Side-chain changes in a nanobody directed at a bacterial sensor histidine kinase

A protein surface in which a helix lies beside an exposed β-strand poses a mixed chemical problem. A binder has to cover nonpolar side chains, replace the water around backbone amides and carbonyls, and accommodate nearby charges, all with the same few loops. Such a site, on a sensor histidine kinase from Weissella cibaria, was the target of the 126-residue nanobody examined here. The structures and all effects on binding were computed by prediction, and none was measured.

Target sequence: MQNLHDSVTQDLIAIKLKLELLDRQFNVPPATQQSIAALLDFTQHSVDKARQQISDMKTDVAKTSYHSVDIISDIVERFVLEYQISINTAIDDVSLSHHLGVNLSSILNELLTNVVRHANSPSAVVLFKRSAYGYDLSVIDFGVGMTVTSPKDGHYGMQGVLDRVKGLNGRITINTDANEGTTVSISLPKGVFE

Starting nanobody: QVQLVESGGGLVQAGGSLRLSCAASGRTSSIKSMGWFRQAQGKEREFVATILLSIGLAYYTNSVKGRFTISRDDATNTVYLQMNSLKPEDTAIYYCAALVGESSVISIYEDDYNYWGQGTQVTVSS

Residues were numbered sequentially along each chain rather than by an antibody scheme, and every residue cited with a number above 126 belongs to the target. In the starting model, CDR2 lay against the helical part of the site (Met158 to Lys166) and reached Met146 and Ile174, while CDR3 ran along the strand from Arg171 to Ile174. Each step applied one or more swaps to the parent, meaning the best design up to that point.

1. Serine 103 to threonine, serine 104 to asparagine and aspartate 111 to glutamate, all in CDR3, together scored below the parent. Glu111 gained a salt bridge with Arg171, and Thr103, like the serine, only grazed the strand. However, Asn104 bonded to the backbone of Thr176 in place of the main-chain pairing with Ile174, and Ile106 lost its pairing with Ile172. CDR2 also exchanged some of its contacts. The added salt bridge apparently could not make up for the disrupted strand pairing, and the starting design remained the parent.

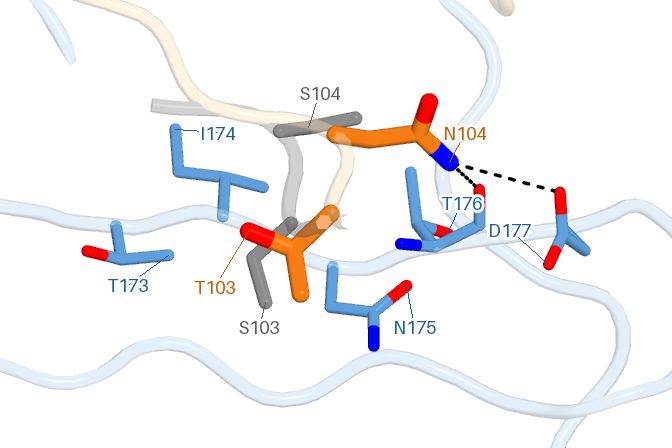
Serine 104 to asparagine and serine 103 to threonine beside target residues Thr173 to Asp177, with old side chains in gray, new ones in orange and the target's residues in blue. These views use one predicted model apiece and draw its polar contacts as dashes; the text goes by what most predictions agree on, which may be fewer bonds.

2. Serine 54 to tyrosine, isoleucine 106 to leucine and tyrosine 109 to serine were predicted to weaken binding greatly. The variant could not be placed reliably on the target. In the parent, Ser54 of CDR2 had no stable contact, Ile106 lay against Ile172, and Tyr109 rested on Arg171 while hydrogen bonding to the Gly170 backbone. Serine is probably too short for both roles of that tyrosine, but the three swaps could not be separated.

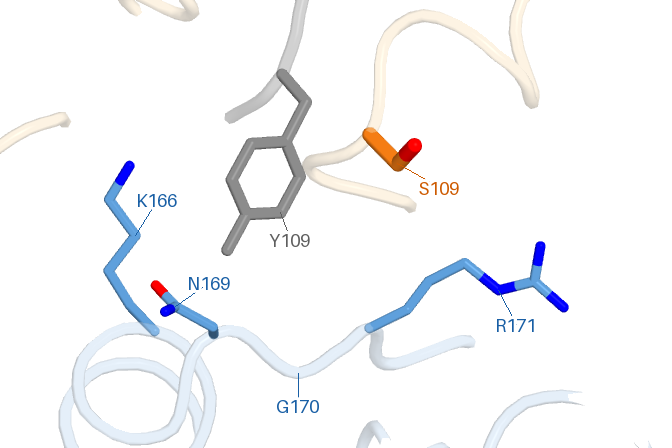
Tyrosine 109 to serine, with the target's Lys166, Asn169, Gly170 and Arg171.

3. Combining serine 103 to asparagine with serine 104 to arginine gave a design that scored far below the parent. No trustworthy complex emerged. Ser103 had been peripheral, whereas Ser104 had paired with the backbone of Ile174. A long, positively charged side chain may have been hard to fit beside that pairing, although Asn103 could also have contributed.

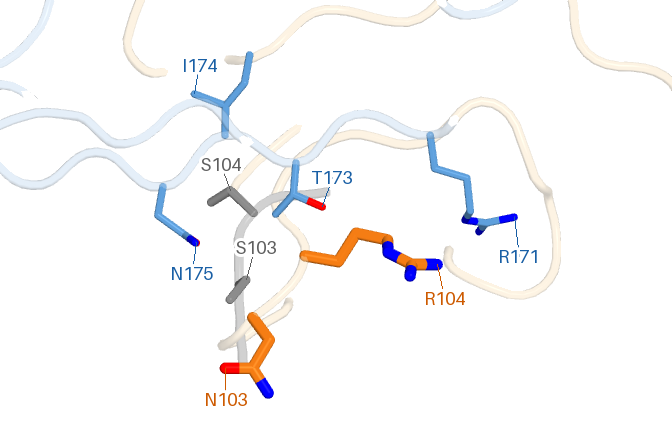
Serine 104 to arginine and serine 103 to asparagine near the target's Arg171, Thr173, Ile174 and Asn175.

4. A single swap in CDR3, valine 105 to tyrosine, was expected to reduce affinity sharply. Val105 had sat against Thr173, between the two binder residues that paired with the target strand. With tyrosine there, the binding mode became uncertain. This suggested that the position needed a compact side chain, perhaps because small β-branched residues suit an extended backbone and let two strands approach closely.

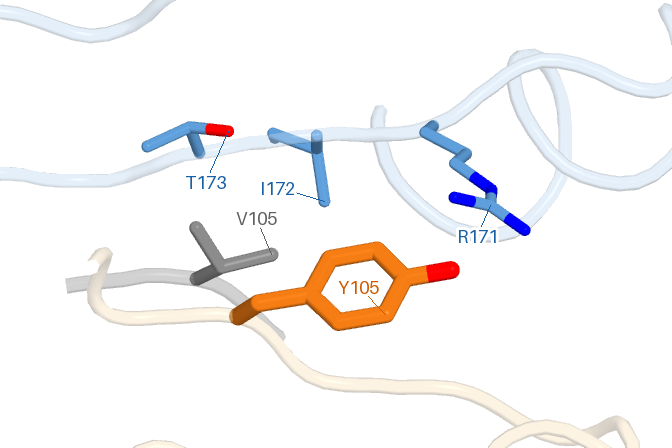
Valine 105 to tyrosine opposite the target's Arg171, Ile172 and Thr173.

5. With leucine 57 to phenylalanine, serine 103 to proline and tyrosine 109 to methionine, the design scored far below the parent. Its position on the target was unresolved, so only the old contacts offered clues. Leu57 had fitted against Met158 and Leu162, where a rigid ring might not sit as well. Proline would have constrained CDR3, and methionine lacks the hydroxyl of Tyr109. Any of these could have mattered.

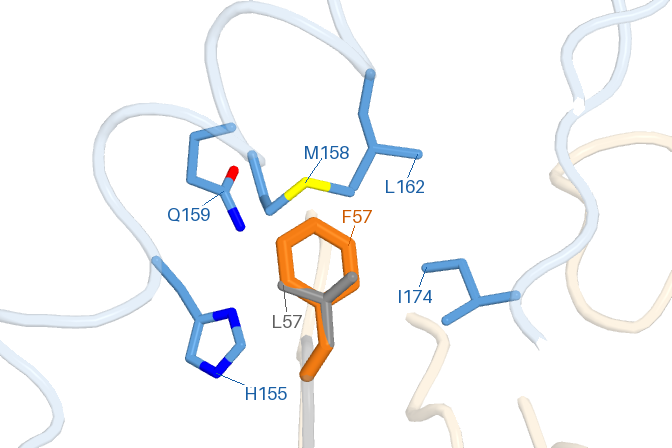
Leucine 57 to phenylalanine, laid onto the parent's pose, among the target's His155, Met158, Gln159, Leu162 and Ile174.

6. Leucine 52 to alanine and tyrosine 109 to asparagine were together predicted to weaken binding. Ala52, in CDR2, no longer reached Ile174, which the leucine had covered. Asn109 only brushed Gly170, having lost both the backbone hydrogen bond and the contact with Arg171. Each shorter side chain gave up an interaction, and both losses plausibly contributed.

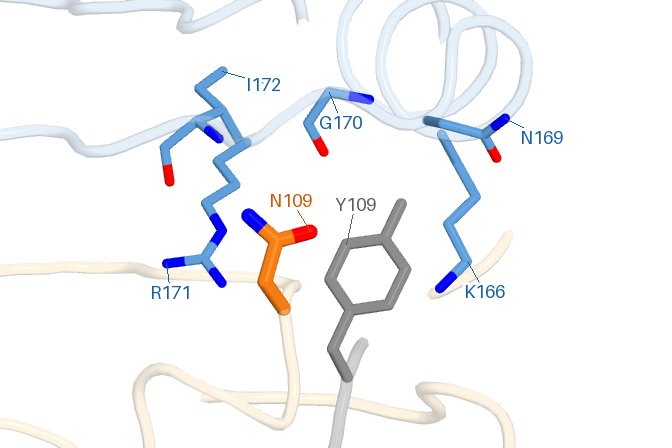
Tyrosine 109 to asparagine, with the target's Lys166 and Asn169 to Ile172.

7. The variant carrying glycine 56 to tyrosine, alanine 58 to tyrosine and tyrosine 109 to glutamine scored below the parent. The new CDR2 rings found partners in a target loop, Tyr56 at Thr149 and Tyr58 at Pro151, and the backbone bond from position 58 to Gln159 survived. Gln109, however, made only faint contact with Asn169 and Gly170. The peripheral gains seemed not to repay the loss of Tyr109, though replacing a flexible glycine may have carried its own cost.

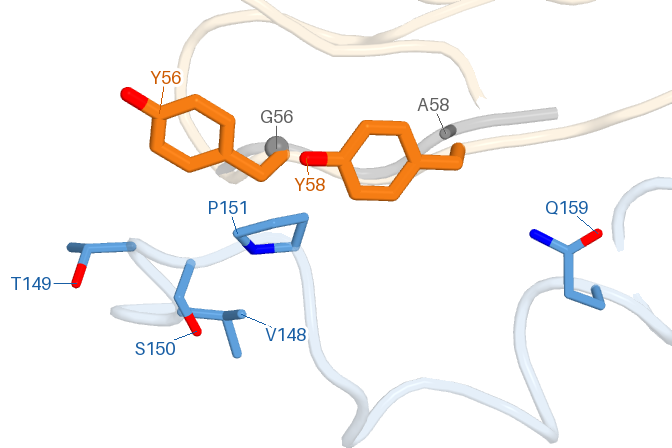
Alanine 58 to tyrosine and glycine 56 to tyrosine, with the target's Val148 to Pro151 and Gln159.

8. Tyrosine 59 to leucine, made alone, was predicted to weaken binding severely. This CDR2 tyrosine had spread across Leu162, Asp163 and Lys166 and formed a hydrogen bond with Asp163. The leucine variant had no well-defined placement. Nonpolar bulk was apparently insufficient on this partly charged helix face, which seemed to call for a broad ring with a polar tip.

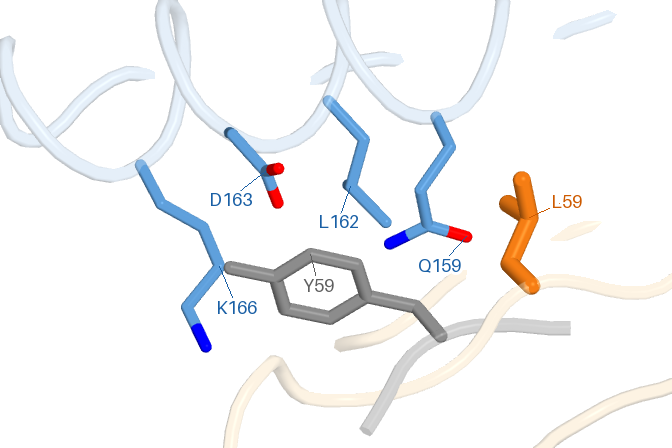
Tyrosine 59 to leucine against the target's Gln159, Leu162, Asp163 and Lys166.

9. Changing leucine 52 to isoleucine produced a design that scored far below the parent. Leu52 had contacted Ile174, and its isomer gave no dependable complex. The two residues match in size and are similarly hydrophobic, so shape was the likely cause. Isoleucine branches next to the backbone, which may have disturbed CDR2 in a way that the alanine of step 6 did not.

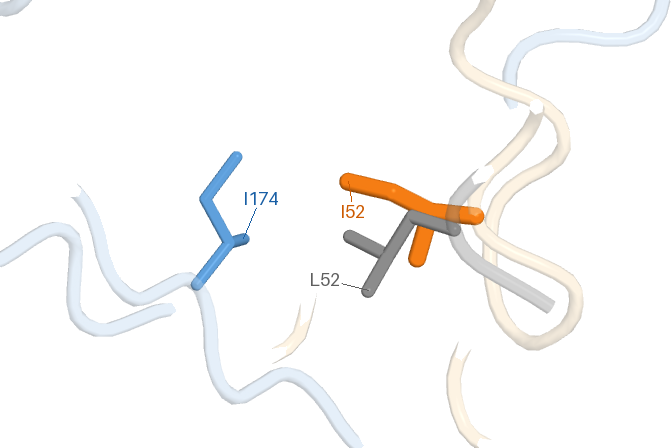
Leucine 52 to isoleucine beside the target's Ile174.

10. Leucine 52 to valine, tyrosine 109 to asparagine and aspartate 112 to glycine were expected to reduce affinity substantially. The prediction did not settle on an interface. Removing Tyr109 and Asp112 took away both partners of Arg171, including its salt bridge, while valine put another β-branched residue at position 52. Either the valine or the glycine could explain why the predicted loss exceeded that of step 6, which shared Asn109.

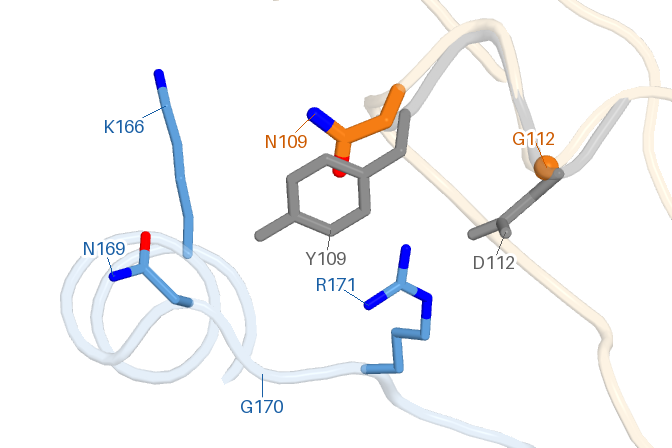
Tyrosine 109 to asparagine and aspartate 112 to glycine, laid onto the parent's pose, with the target's Lys166 and Asn169 to Arg171.

11. Serine 104 to asparagine, valine 105 to threonine and isoleucine 106 to leucine together scored above the parent. Both main-chain pairings, with Ile174 and Ile172, were retained. Asn104 added a hydrogen bond to Asn175, Thr105 kept the shape of valine while hydrogen bonding to Thr173, and Leu106 reached Leu162 on the helix. Matching polar side chains across an intact strand pairing probably helped. No swap could take sole credit, and Asn104 and Leu106 had each appeared in a lower-scoring combination. This design became the parent.

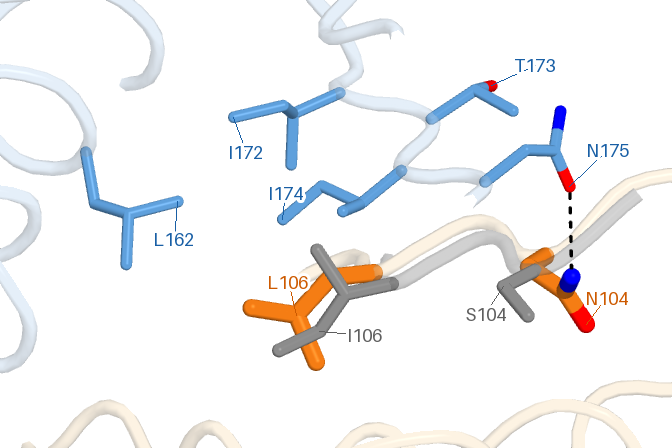
Serine 104 to asparagine and isoleucine 106 to leucine, with the target's Leu162 and Ile172 to Asn175.

12. A large predicted weakening of binding followed serine 54 to histidine, leucine 57 to isoleucine and tyrosine 109 to lysine. The variant could not be positioned with any certainty. In the new parent, Leu57 had nestled among His155, Met158 and Leu162, and Tyr109 had lain against Asn169 and Arg171. Altered branching at 57 and a positive charge beside Arg171 were both plausible liabilities, while the effect of His54 remained unknown.

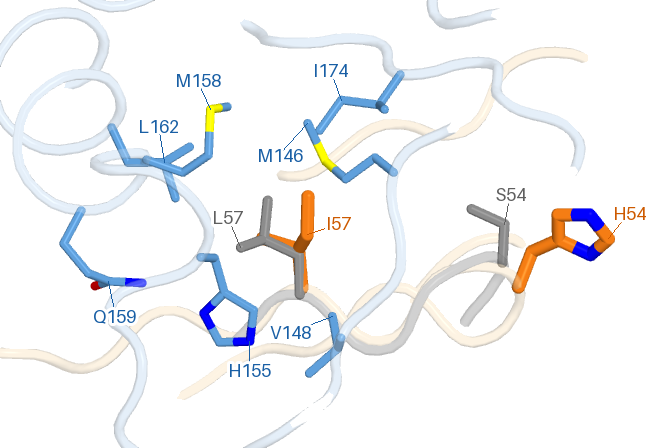
Leucine 57 to isoleucine and serine 54 to histidine, laid onto the parent's pose, near the target's Met146, His155, Met158, Leu162 and Ile174.

13. On its own, leucine 57 to tyrosine scored far below the parent. The fit against His155, Met158 and Leu162 gave way to an ill-defined complex. Together with the phenylalanine and isoleucine variants, in which other swaps were also present, this suggested a recess suited to the particular size and branching of leucine.

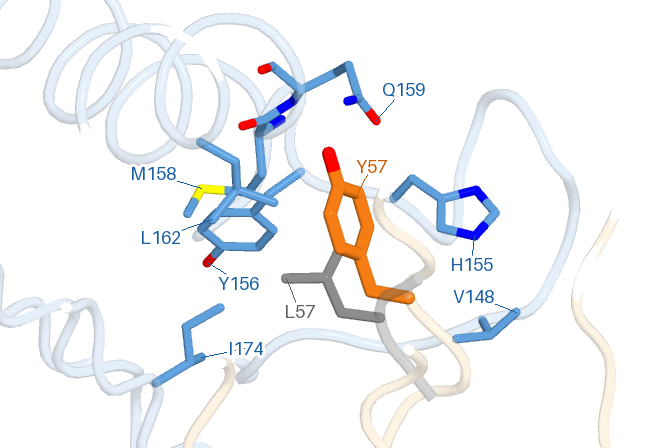
Leucine 57 to tyrosine among target residues including His155, Met158, Gln159 and Leu162.

14. Alanine 58 to proline, paired with isoleucine 108 to valine, was expected to enhance affinity. The contacts did not explain this. Pro58 only skimmed Leu162 and lacked the alanine's backbone bond to Gln159 in this model, Val108 met Lys166 as isoleucine had, and Leu106 lost its contact with Leu162. Proline might have stiffened CDR2 in a useful conformation, but it was not tested alone. Both swaps were carried forward.

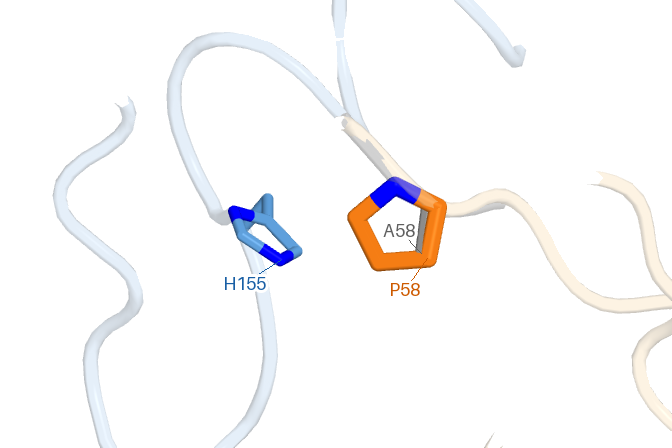
Alanine 58 to proline, with the target's His155.

15. Proline 58 to aspartate and tyrosine 59 to histidine jointly scored far below the parent. The modelled contacts nevertheless looked favorable: Asp58 made the backbone bond to Gln159, His59 hydrogen bonded to Gln159 and Asp163, and Leu106 regained Leu162. The smaller ring did lose Lys166, but this hardly accounted for so large a drop. Loss of proline's rigidity, or a new negative charge near Asp163, may have added to it.

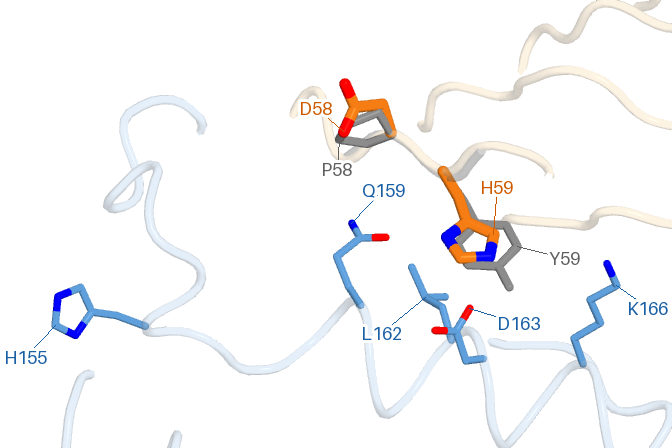
Tyrosine 59 to histidine and proline 58 to aspartate, with the target's His155, Gln159, Leu162, Asp163 and Lys166.

16. The lone swap of serine 54 to valine was predicted to strengthen binding. Val54 touched Ile174 only lightly, as serine had, and now also grazed Thr176. Its neighbor Ile55 gave up contact with Ile174 and gained a backbone hydrogen bond to His155, while Val108 lost Lys166. The benefit may therefore have been indirect, with a small β-branched residue adjusting the shape of CDR2. The larger tyrosine and histidine had been tried here only in combinations. Val54 was retained.

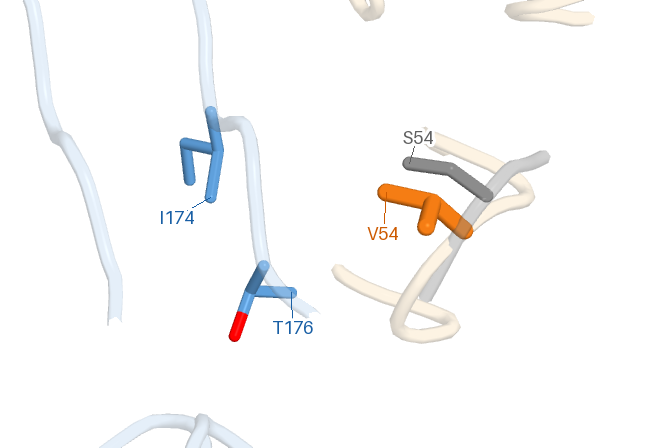
Serine 54 to valine near the target's Ile174 and Thr176.

17. Asparagine 104 to proline, tyrosine 109 to leucine and aspartate 112 to glutamine gave a variant that scored far below the parent. No credible arrangement of the complex was found. Proline lacks a backbone NH and could not have reproduced the hydrogen bonding of Asn104 to Ile174 and Asn175. Leucine offered no hydroxyl for Gly170, and glutamine no charge for Arg171. The damage was probably shared, and the parent was kept.

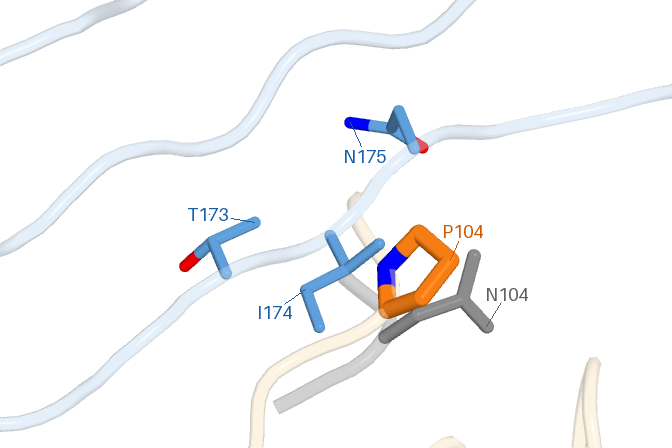
Asparagine 104 to proline opposite the target's Thr173, Ile174 and Asn175.

The best design overall was that of step 16, which scored far above the starting nanobody and had a confidently predicted interface. It carried Val54 and Pro58 in CDR2, and Asn104, Thr105, Leu106 and Val108 in CDR3. In its model, Pro58 made the backbone bond to Gln159, Leu106 contacted both Leu162 and Ile172, and the framework residue Lys65 formed a salt bridge with Asp163.

Final nanobody: QVQLVESGGGLVQAGGSLRLSCAASGRTSSIKSMGWFRQAQGKEREFVATILLVIGLPYYTNSVKGRFTISRDDATNTVYLQMNSLKPEDTAIYYCAALVGESNTLSVYEDDYNYWGQGTQVTVSS

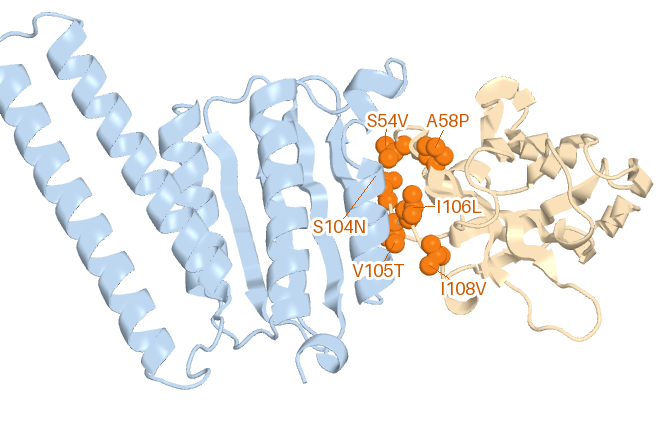
The final complex, with the target in pale blue, the binder in pale orange and the side chains that differ from the start as orange spheres.

Taken together, the predictions favored a binder that paired its backbone with Ile172 and Ile174 through positions 106 and 104. Along that strand they preferred compact polar side chains at 104 and 105, facing Asn175 and Thr173, followed by an aliphatic residue at 106. In CDR2 they favored leucine at 52 against Ile174, leucine at 57 against His155, Met158 and Leu162, and tyrosine at 59 across Leu162, Asp163 and Lys166. Valine at 54 and, less certainly, proline at 58 seemed to help through loop shape. Arg171 appeared best served by tyrosine at 109 and an acidic residue at 112. Every variant lacking Tyr109 scored lower, although each carried other swaps too.

The changes to avoid, on these predictions, were β-branching at 52, aromatic rings at 57 or 105, and loss of the tyrosine at 59, with weaker evidence against arginine or proline at 104. New contacts at the rim of the site did not rescue designs that had given up the strand pairing or Tyr109.